The binder covers a surface made mostly of loops, bordered by helical residues and a few hydrophobic side chains on strands. That surface belongs to a bifunctional deaminase-reductase C-terminal domain-containing protein from Eubacteriales bacteria, and the binder is a nanobody of 125 residues.

Target sequence: MCKVILYIAMSLDGYIADRDGGVAWLDGDGSDCGHPGSYPDFIQTVDTVVLGYRTYHQIISELSPENWVYRGLKSYVFTHRKLLSTEEILFTDRSPADLVAELKNSSSGIWVCGGSDIANQLLEAGLIDELFISVIPTILGGGIRLFTAERSMGLMLLSVLHYNGIVEMRYRLKETPDTV

Starting nanobody: QVQLVESGGGSVQAGGSLRLSCAASGQALNVNTFGWFRQAPGKEREGVAALNLQFATLYYADSVKGRFTVSLDNAKNTVYLQMNSLKPEDTALYYCAASYGVGGRLLRPEGWSYWGQGTQVTVSA

The two are predicted to dock like this:
């Protein structure tokens, strides 16, 4: 079964980027630099990554397009800009919900890489199966929030891992208890 | 353990280009962070560039931004440093480094677990 996984980091106070949109704070505390975390196992569970244009642009501003950092994955970038797709990176103005629902029929696993807008659209559409959140040992005090939904959602904890001051929490959305 | 072997160093005239390679072996599949450092004679080792795959972040020292590019070939477990528009100030011994996670020190050597032996880059005026 194809899972749609929001795999992303946030500050302790819930931000994915600082006020300038920067991510230099995405770092452990140095207490356990030898632990590999979840990434080696996680990356083997997905064949597709979806991301917003801001996240894409941040990546390519430091690399040429022919050196795409997620080679071997099908990459979908949501944008209204008129950009030419390649075999590896597909630009689309489709709604994230429509595209992801379609991709679940052909993908073995979908990584929702960011940013906040794409993540929240998919969450609101009920298309995120799991939240795999790394909490970075930093309080940012402001910036871009990860979660902006205006309704509550119940979660079931699947696992917790900690290393290097980072707490990785894995949740799935709780199926309908009749609460609240 | 992770083993790192650099190659591609050499001599080049200012304005030229070189591409360094860092072949990773051993438990390389467990690392998620790669970096390039350099050390000129009589200077401290300094960070040049870092790539974190888990958080999709790249960092470059201000002195190399726009001239140097990091890339990764997962099939070959190899990290590259493309160095363009080289200056005499880029002359140094270049080291590849890897870690399972950075110790809060992305361009500082204290947070990195594994190191290569280094490859010499010499840029003549």
């Amino acid at each position: 079964m194809c899972k749609v996984i929001l795999y992303i980091a946030m500050s302790l106070d819930g931000y994915i980027a600082d006020r300038d949109g920067g991510v230099a704070w995405l770092d452990g505390d140095g207490s356990d630099c030898g632990h590999p975390g979840s990434y080696p196992d996680f990356i083997q569970t997905v064949d597709t990554v979806v991301l917003g244009y801001r996240t894409y642009h941040q990546i390519i501003s430091e690399l040429s397009p022919e050196n795409w950092v997620y080679r071997g994955l099908k990459s979908y970038v949501f944008t209204h800009r008129k950009l030419l797709s390649t075999e590896e990176i597909l630009f689309t103005d489709r709604s994230p919900a429509d595209l992801v629902a379609e991709l679940k029929n052909s993908s073995s696993g979908i990584w929702v890489c960011g940013g906040s807008d794409i993540a929240n659209q998919l969450l609101e559409a009920g298309l995120i199966d799991e939240l795999f959140i790394s909490v970075i040992p930093t309080i940012l005090g402001g910036g871009i929030r990860l979660f902006t939904a205006e309704r509550s959602m119940g979660l079931m904890l699947l696992s917790v891992l900690h290393y290097n001051g980072i707490v990785e929490m894995r949740y799935r959305l709780k199926e309908t208890p009749d609460t609240v | 353990q992770v083993q790192l072997v650099e190659s591609g160093g050499g001599s080049v005239q200012a304005g030229g280009s070189l591409r360094l390679s860092c072949a990773a072996s051993g438990q390389a599949l467990n690392v998620n962070t790669f970096g390039w450092f350099r050390q000129a004679p009589g200077k401290e080792r300094e960070g040049v560039a870092a790539l974190n795959l888990q958080f999709a972040t790249l960092y470059y020292a201000d002195s190399v931004k726009g001239r140097f590019t990091v890339s990764l070939d997962n099939a070959k477990n190899t990290v590259y440093l493309q160095m363009n528009s080289l200056k005499p100030e880029d002359t140094a011994l270049y080291y590849c480094a890897a870690s399972y996670g950075v110790g809060g020190r992305l361009l500082r050597p204290e947070g990195w677990s594994y190191w290569g032996q280094g490859t010499q880059v010499t840029v003549s005026a």

Every structure and effect described here comes from computational prediction, not from measurement. Each round alters the baseline, the best design so far, and numbering runs sequentially along each chain instead of following an antibody scheme.

## Round 1: Ser99Gly and Tyr100His

In the binder's CDR3, Ser99 hydrogen-bonds to the backbone of target Cys33, and Tyr100 lies against target Gly34, His35 and Pro36. If the baseline acquires Ser99Gly and Tyr100His, which way does binding move?

Probably nowhere; the prediction is flat and the baseline stays. Gly99 has no steady contact, and His100 keeps only target Pro36. The pose shifts, and new contacts, such as binder Asn74 with target Arg71, may offset the losses.

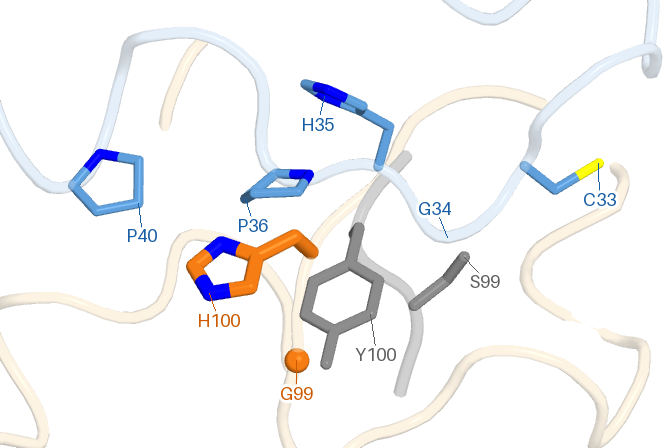
Ser99Gly and Tyr100His beside target Cys33 to Pro36, with old side chains in gray, new ones in orange and target residues in blue. Throughout, dashed lines are the polar contacts of just the one model drawn; a bond that most other predictions lack is treated as absent in the text.

## Round 2: Gly103Arg

Gly103 in CDR3 grazes the target's Asp27 to Gly30 stretch, Cys33 and Asn164. What's the verdict on Gly103Arg?

Neutral: predicted binding is about the same, so the substitution is dropped. Arg103 rests on target Cys33 and hydrogen-bonds to its backbone, but binder Gln54 loses its bonds to target Tyr163 and Glu168. Gains and losses may cancel.

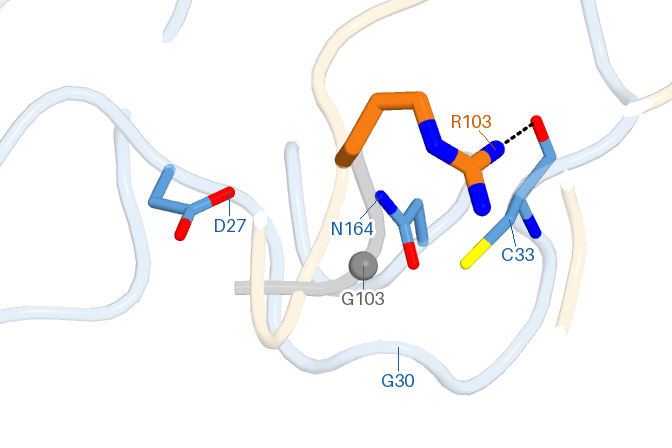
Gly103Arg with target Asp27, Gly30, Cys33 and Asn164.

## Round 3: Gly101Asn

Binder Gly101 makes only glancing contact with target Cys33, His35 and Asn164. In what direction, if any, does Gly101Asn move binding?

Upward, by prediction, and this becomes the baseline. Asn101 hydrogen-bonds to the target backbone at Asp32, Cys33 and His35, bonds to target Asn164 and touches target Tyr163. An amide both donates and accepts hydrogen bonds, which probably suits the exposed backbone of this loop.

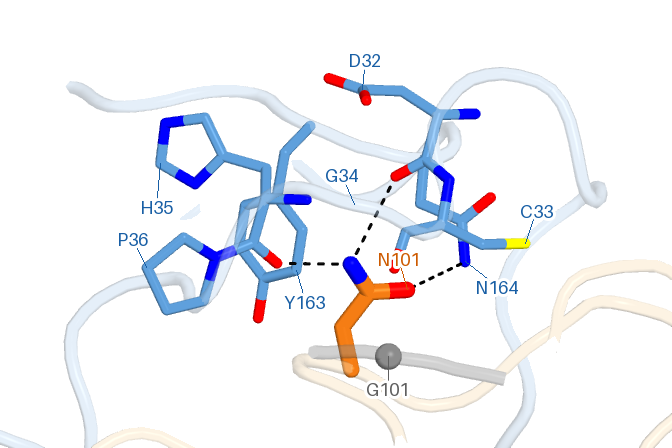
Gly101Asn with target Asp32 to Pro36, Tyr163 and Asn164.

## Round 4: Tyr100Trp, Asn101Phe, Val102Arg and Ser113Val

In CDR3, Tyr100 touches target Gly34 and Pro36, Asn101 makes the bonds just described, Val102 meets target Asp27 and Asn164, and Ser113 skims target Cys33. Might a variant with Tyr100Trp, Asn101Phe, Val102Arg and Ser113Val bind more poorly?

Yes, far poorer binding is expected, and the baseline stands. The variant cannot be placed reliably on the target, so no contacts explain the drop. Added bulk and the loss of the amide are plausible causes, but no substitution can be singled out.

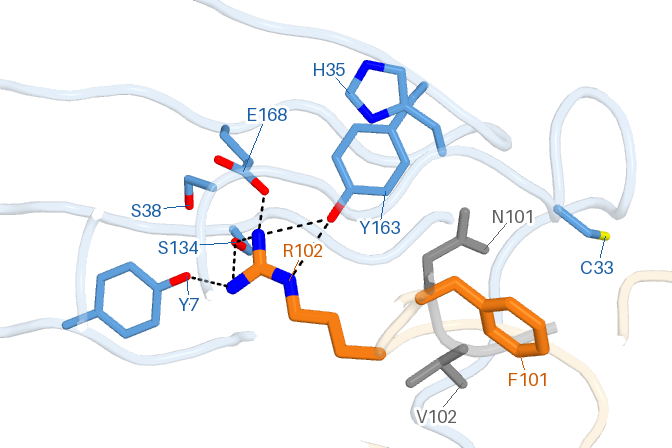
Asn101Phe and Val102Arg with target residues including Cys33, His35, Tyr163 and Glu168.

## Round 5: Val102Gln and Ser113Trp

Binder Val102 leans on target Asp27 and bonds through its backbone to target Asn164, while Ser113 hardly reaches target Cys33. Suppose the baseline takes on Val102Gln and Ser113Trp: where does binding go?

Downward, the prediction says, so neither is kept. Gln102 retains the backbone bond but leaves target Asp27, and Trp113 meets target Gly34. The lost packing may matter, though either larger side chain could be responsible.

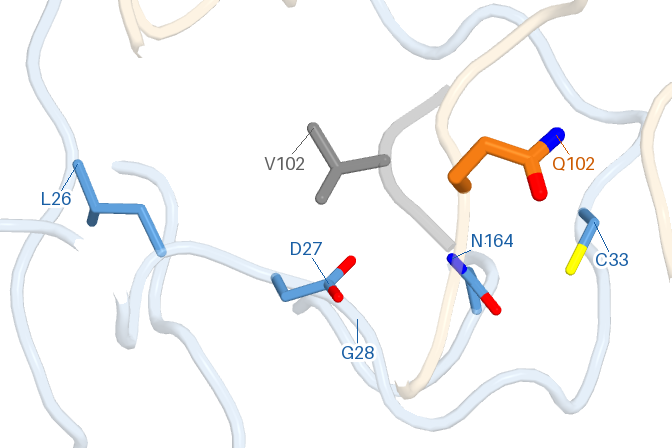
Val102Gln with target Leu26, Asp27, Gly28, Cys33 and Asn164.

## Round 6: Asn32Phe

Asn32 in CDR1 sits against Tyr39 on a target helix. How does Asn32Phe fare?

Neutrally, with modelled binding essentially unchanged, and the baseline keeps Asn32. Phe32 finds no lasting partner. Binder Val31 gains target Pro40, while binder Gln54 and Tyr59 lose hydrogen bonds, so the ring seems to bring no net benefit.

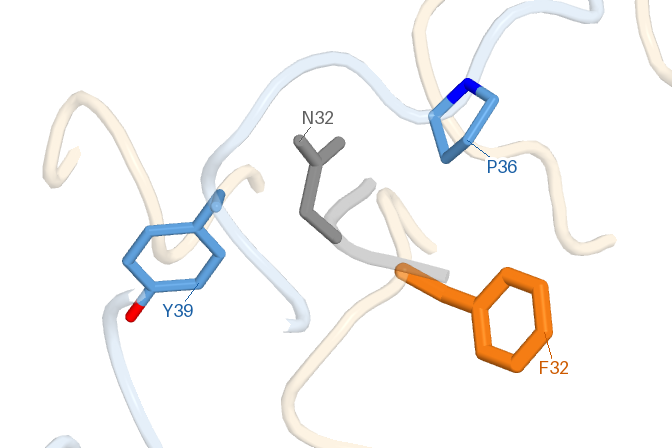
Asn32Phe with target Pro36 and Tyr39.

## Round 7: Thr57Ala and Arg105Gly

Thr57 in CDR2 contacts target Val23 and Leu26, and Arg105 in CDR3 brushes target Asp27. Which way, if at all, do Thr57Ala and Arg105Gly shift binding?

Predicted binding rises, and both join the baseline. Ala57 only grazes the threonine's partners, but the backbone of Gly105 now bonds to target Asp27, and binder Gly103 pairs backbone to backbone with target Gly28. Glycine may let CDR3 settle closer to this loop, although the two substitutions are not tested apart.

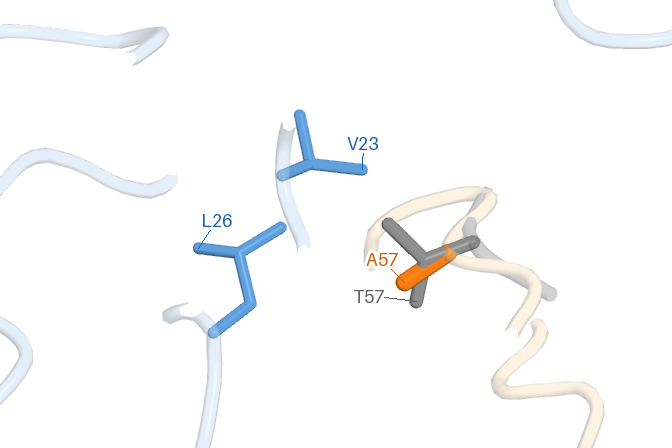
Thr57Ala with target Val23 and Leu26.

## Round 8: Leu53Ile, Gln54Ala and Leu58Thr

In CDR2, Leu53 touches target Tyr39 and Val69, and its backbone bonds to target Tyr70. Binder Gln54 bonds to target Tyr7 and Glu168 and also touches Tyr39, while binder Leu58 rests on target Leu63. Should Leu53Ile, Gln54Ala and Leu58Thr be expected to weaken binding?

No; the variant is predicted to bind better and becomes the baseline. Ile53 and Ala54 stay on target Tyr39, and Thr58 on target Leu63. Binder Phe55 gains contact with target Leu26, and framework Arg19 forms a salt bridge with target Glu66. The glutamine's bonds appear dispensable, perhaps because a trimmer CDR2 seats better.

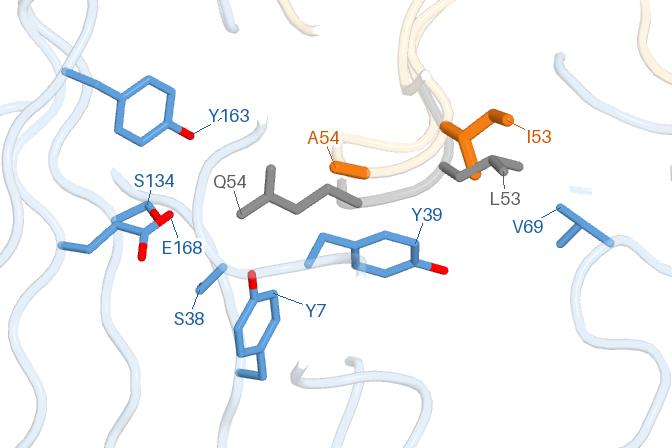
Leu53Ile and Gln54Ala with target residues including Tyr7, Tyr39, Val69 and Glu168.

## Round 9: Gly103Asp and Leu106Glu

Binder Gly103 lightly touches the target loop around Asp27, and binder Leu106 lies against that aspartate. If Gly103Asp and Leu106Glu enter the baseline, which way does binding move?

Steeply downward in the prediction, so both are discarded. No trustworthy pose emerges, but repulsion is a reasonable guess, since the new carboxylates would face target Asp27 and Asp29.

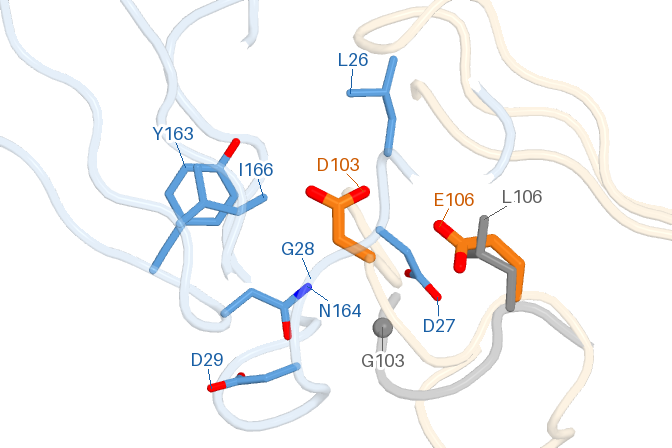
Gly103Asp and Leu106Glu laid onto the earlier design's pose, near target Asp27, Gly28, Asp29 and Asn164.

## Round 10: Asn32Leu

Binder Asn32 now only skims target Pro36, Tyr39 and Pro40. What's the verdict on Asn32Leu?

Favourable: computed binding improves, and Leu32 is carried forward. It nestles against those same residues, whose rings offer a nonpolar surface. Phenylalanine brings no gain on the earlier baseline of round 6, so shape probably matters as well as hydrophobicity.

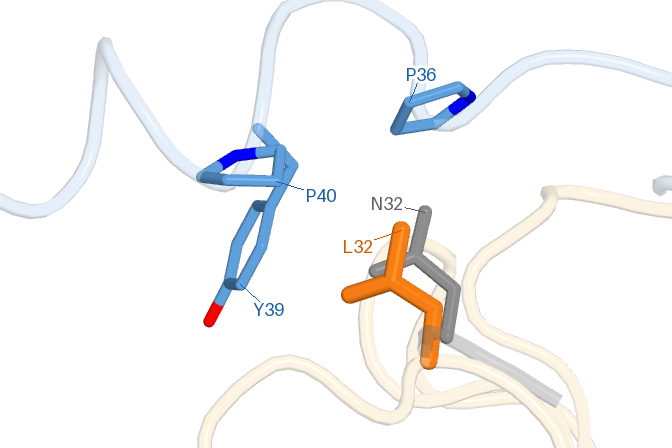
Asn32Leu with target Pro36, Tyr39 and Pro40.

## Round 11: Phe55Ile

Phe55 in CDR2 sits among target Ala9, Leu26, Ile136 and Ile166. In what direction, if any, does Phe55Ile take binding?

Far downward, as modelled, and Phe55 stays. With no dependable pose, there are no new contacts to read. A shorter, branched side chain probably cannot fill this hydrophobic pocket.

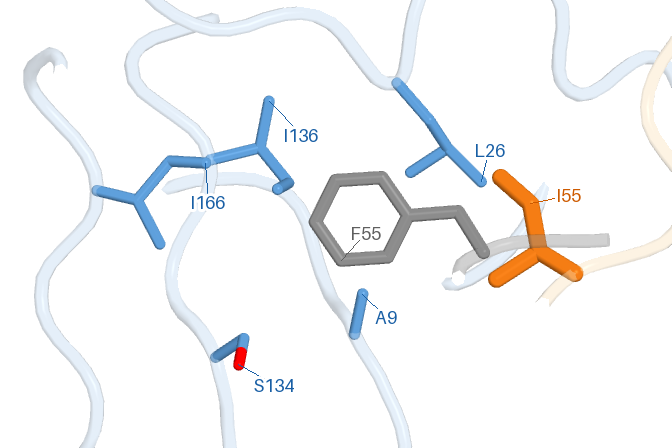
Phe55Ile with target Ala9, Leu26, Ser134, Ile136 and Ile166.

## Round 12: Phe55Leu

Binder Phe55 still occupies that pocket. Might the Phe55Leu variant bind more poorly?

Yes, much weaker binding is predicted, and the baseline is unchanged. Leu55 reaches only target Leu26, giving up target Ala9, Ile136 and Ile166. Together with the isoleucine result, this suggests that the pocket needs the reach and flat shape of the ring.

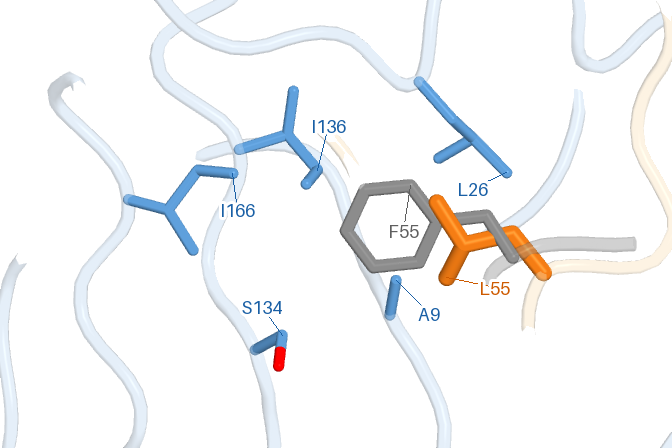
Phe55Leu with target Ala9, Leu26, Ser134, Ile136 and Ile166.

## Round 13: Asn52Ser, Ser99Asn, Asn101Gly and Val102Ala

Binder Asn52 and Ser99 currently lack steady contacts. Asn101 bonds to the backbone of target Cys33 and touches target Gly34 and His35, while Val102 pairs with the His35 backbone and touches target Tyr163. Were the baseline to acquire Asn52Ser, Ser99Asn, Asn101Gly and Val102Ala, where would binding go?

Upward, according to the prediction, and all four are kept. Asn99 now bonds to the backbone of target Cys33, while Gly101 and Ser52 make only light contact. Ala102 keeps the valine's contacts and adds target Pro36, and binder Arg108 bonds to the backbone of target Asp29. Asn99 may take over the role of Asn101 while smaller neighbours fit more closely, but the credit belongs to the set.

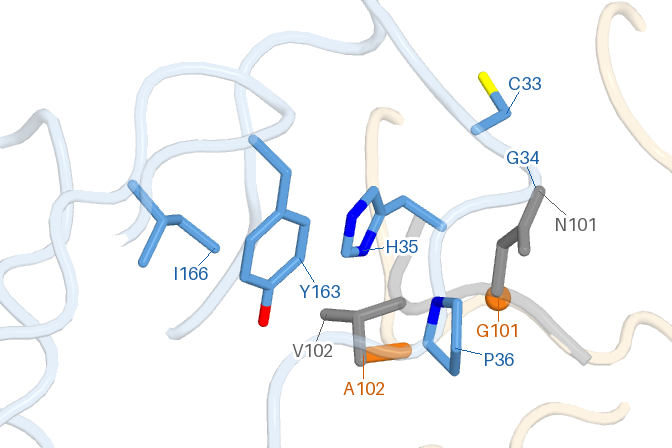
Asn101Gly and Val102Ala with target Cys33 to Pro36, Tyr163 and Ile166.

## Round 14: Gly103Lys and Gly105Gln

Through their backbones, binder Gly103 bonds to target Asn164 and binder Gly105 to target Asp27. What's the verdict on Gly103Lys with Gly105Gln?

Unfavourable, with far weaker predicted binding, so the glycines remain. Lys103 touches target Cys33 but loses the bond to Asn164. Gln105 keeps its bond and meets target Asp29 and Gly30, yet binder Gly104 lets go of target Asp27. Side chains may distort this glycine-rich turn, though the neutral arginine of round 2 cautions against blaming position 103 alone.

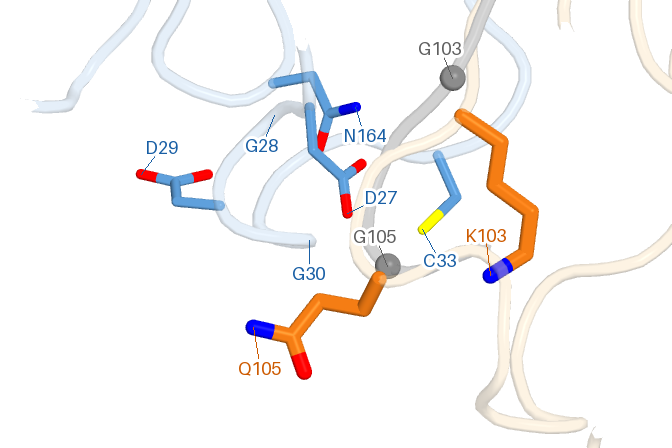
Gly103Lys and Gly105Gln with target Asp27 to Gly30, Cys33 and Asn164.

## Round 15: Ala57Thr and Ala102Val

Binder Ala57 grazes target Val23 and Leu63, and Ala102 meets target His35, Pro36 and Tyr163. Which way, if any, do the reversions Ala57Thr and Ala102Val move binding?

Downward, as computed, and both alanines stay. Thr57 makes only faint contact, Val102 matches the alanine's partners, and binder Arg108 loses its bond to target Asp29. The local contacts do not explain the drop, though extra bulk may nudge the loops.

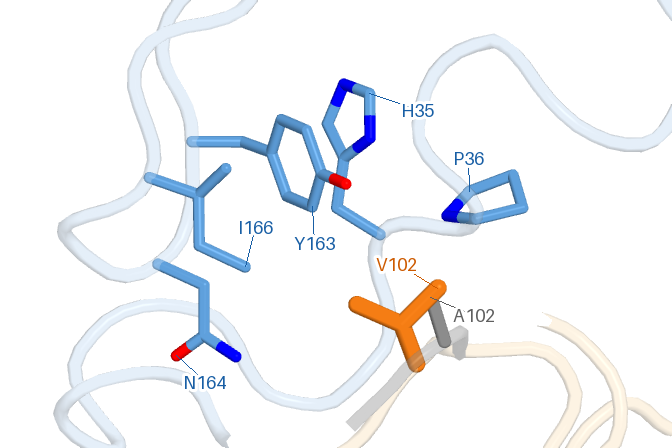
Ala102Val with target His35, Pro36, Tyr163, Asn164 and Ile166.

## What this target wants

The best design is the baseline from round 13, which has a confidently modelled interface and is predicted to bind far better than the start. It carries Asn32Leu, Asn52Ser, Leu53Ile, Gln54Ala, Thr57Ala, Leu58Thr, Ser99Asn, Val102Ala and Arg105Gly.

Final nanobody: QVQLVESGGGSVQAGGSLRLSCAASGQALNVLTFGWFRQAPGKEREGVAALSIAFAATYYADSVKGRFTVSLDNAKNTVYLQMNSLKPEDTALYYCAANYGAGGGLLRPEGWSYWGQGTQVTVSA

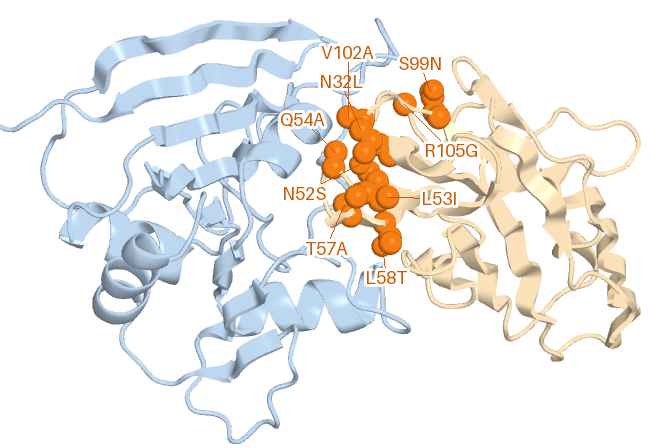
The whole final complex, with the target in pale blue, the binder in pale orange and side chains that differ from the start as orange spheres.

The predictions favour phenylalanine at binder position 55, against target Leu26, Ile136 and Ile166, and leucine at position 32, against target Pro36, Tyr39 and Pro40. Single substitutions support both choices. They also favour an asparagine within reach of the target's Cys33 backbone, first at binder position 101 and later, as part of a group, at 99.

On evidence from grouped substitutions, the predictions favour compact side chains at binder positions 54, 57 and 58, and alanine at 102 followed by glycines through 105. That CDR3 stretch uses its backbone to bond to target His35, Asn164 and Asp27. The framework contributes too, through the salt bridge from Arg19 to target Glu66 and through residues 71 to 75.

The changes to avoid, by the same predictions, are leucine or isoleucine in place of binder Phe55, several bulky side chains added to CDR3 at once, and acidic residues facing the target's Asp27 and Asp29.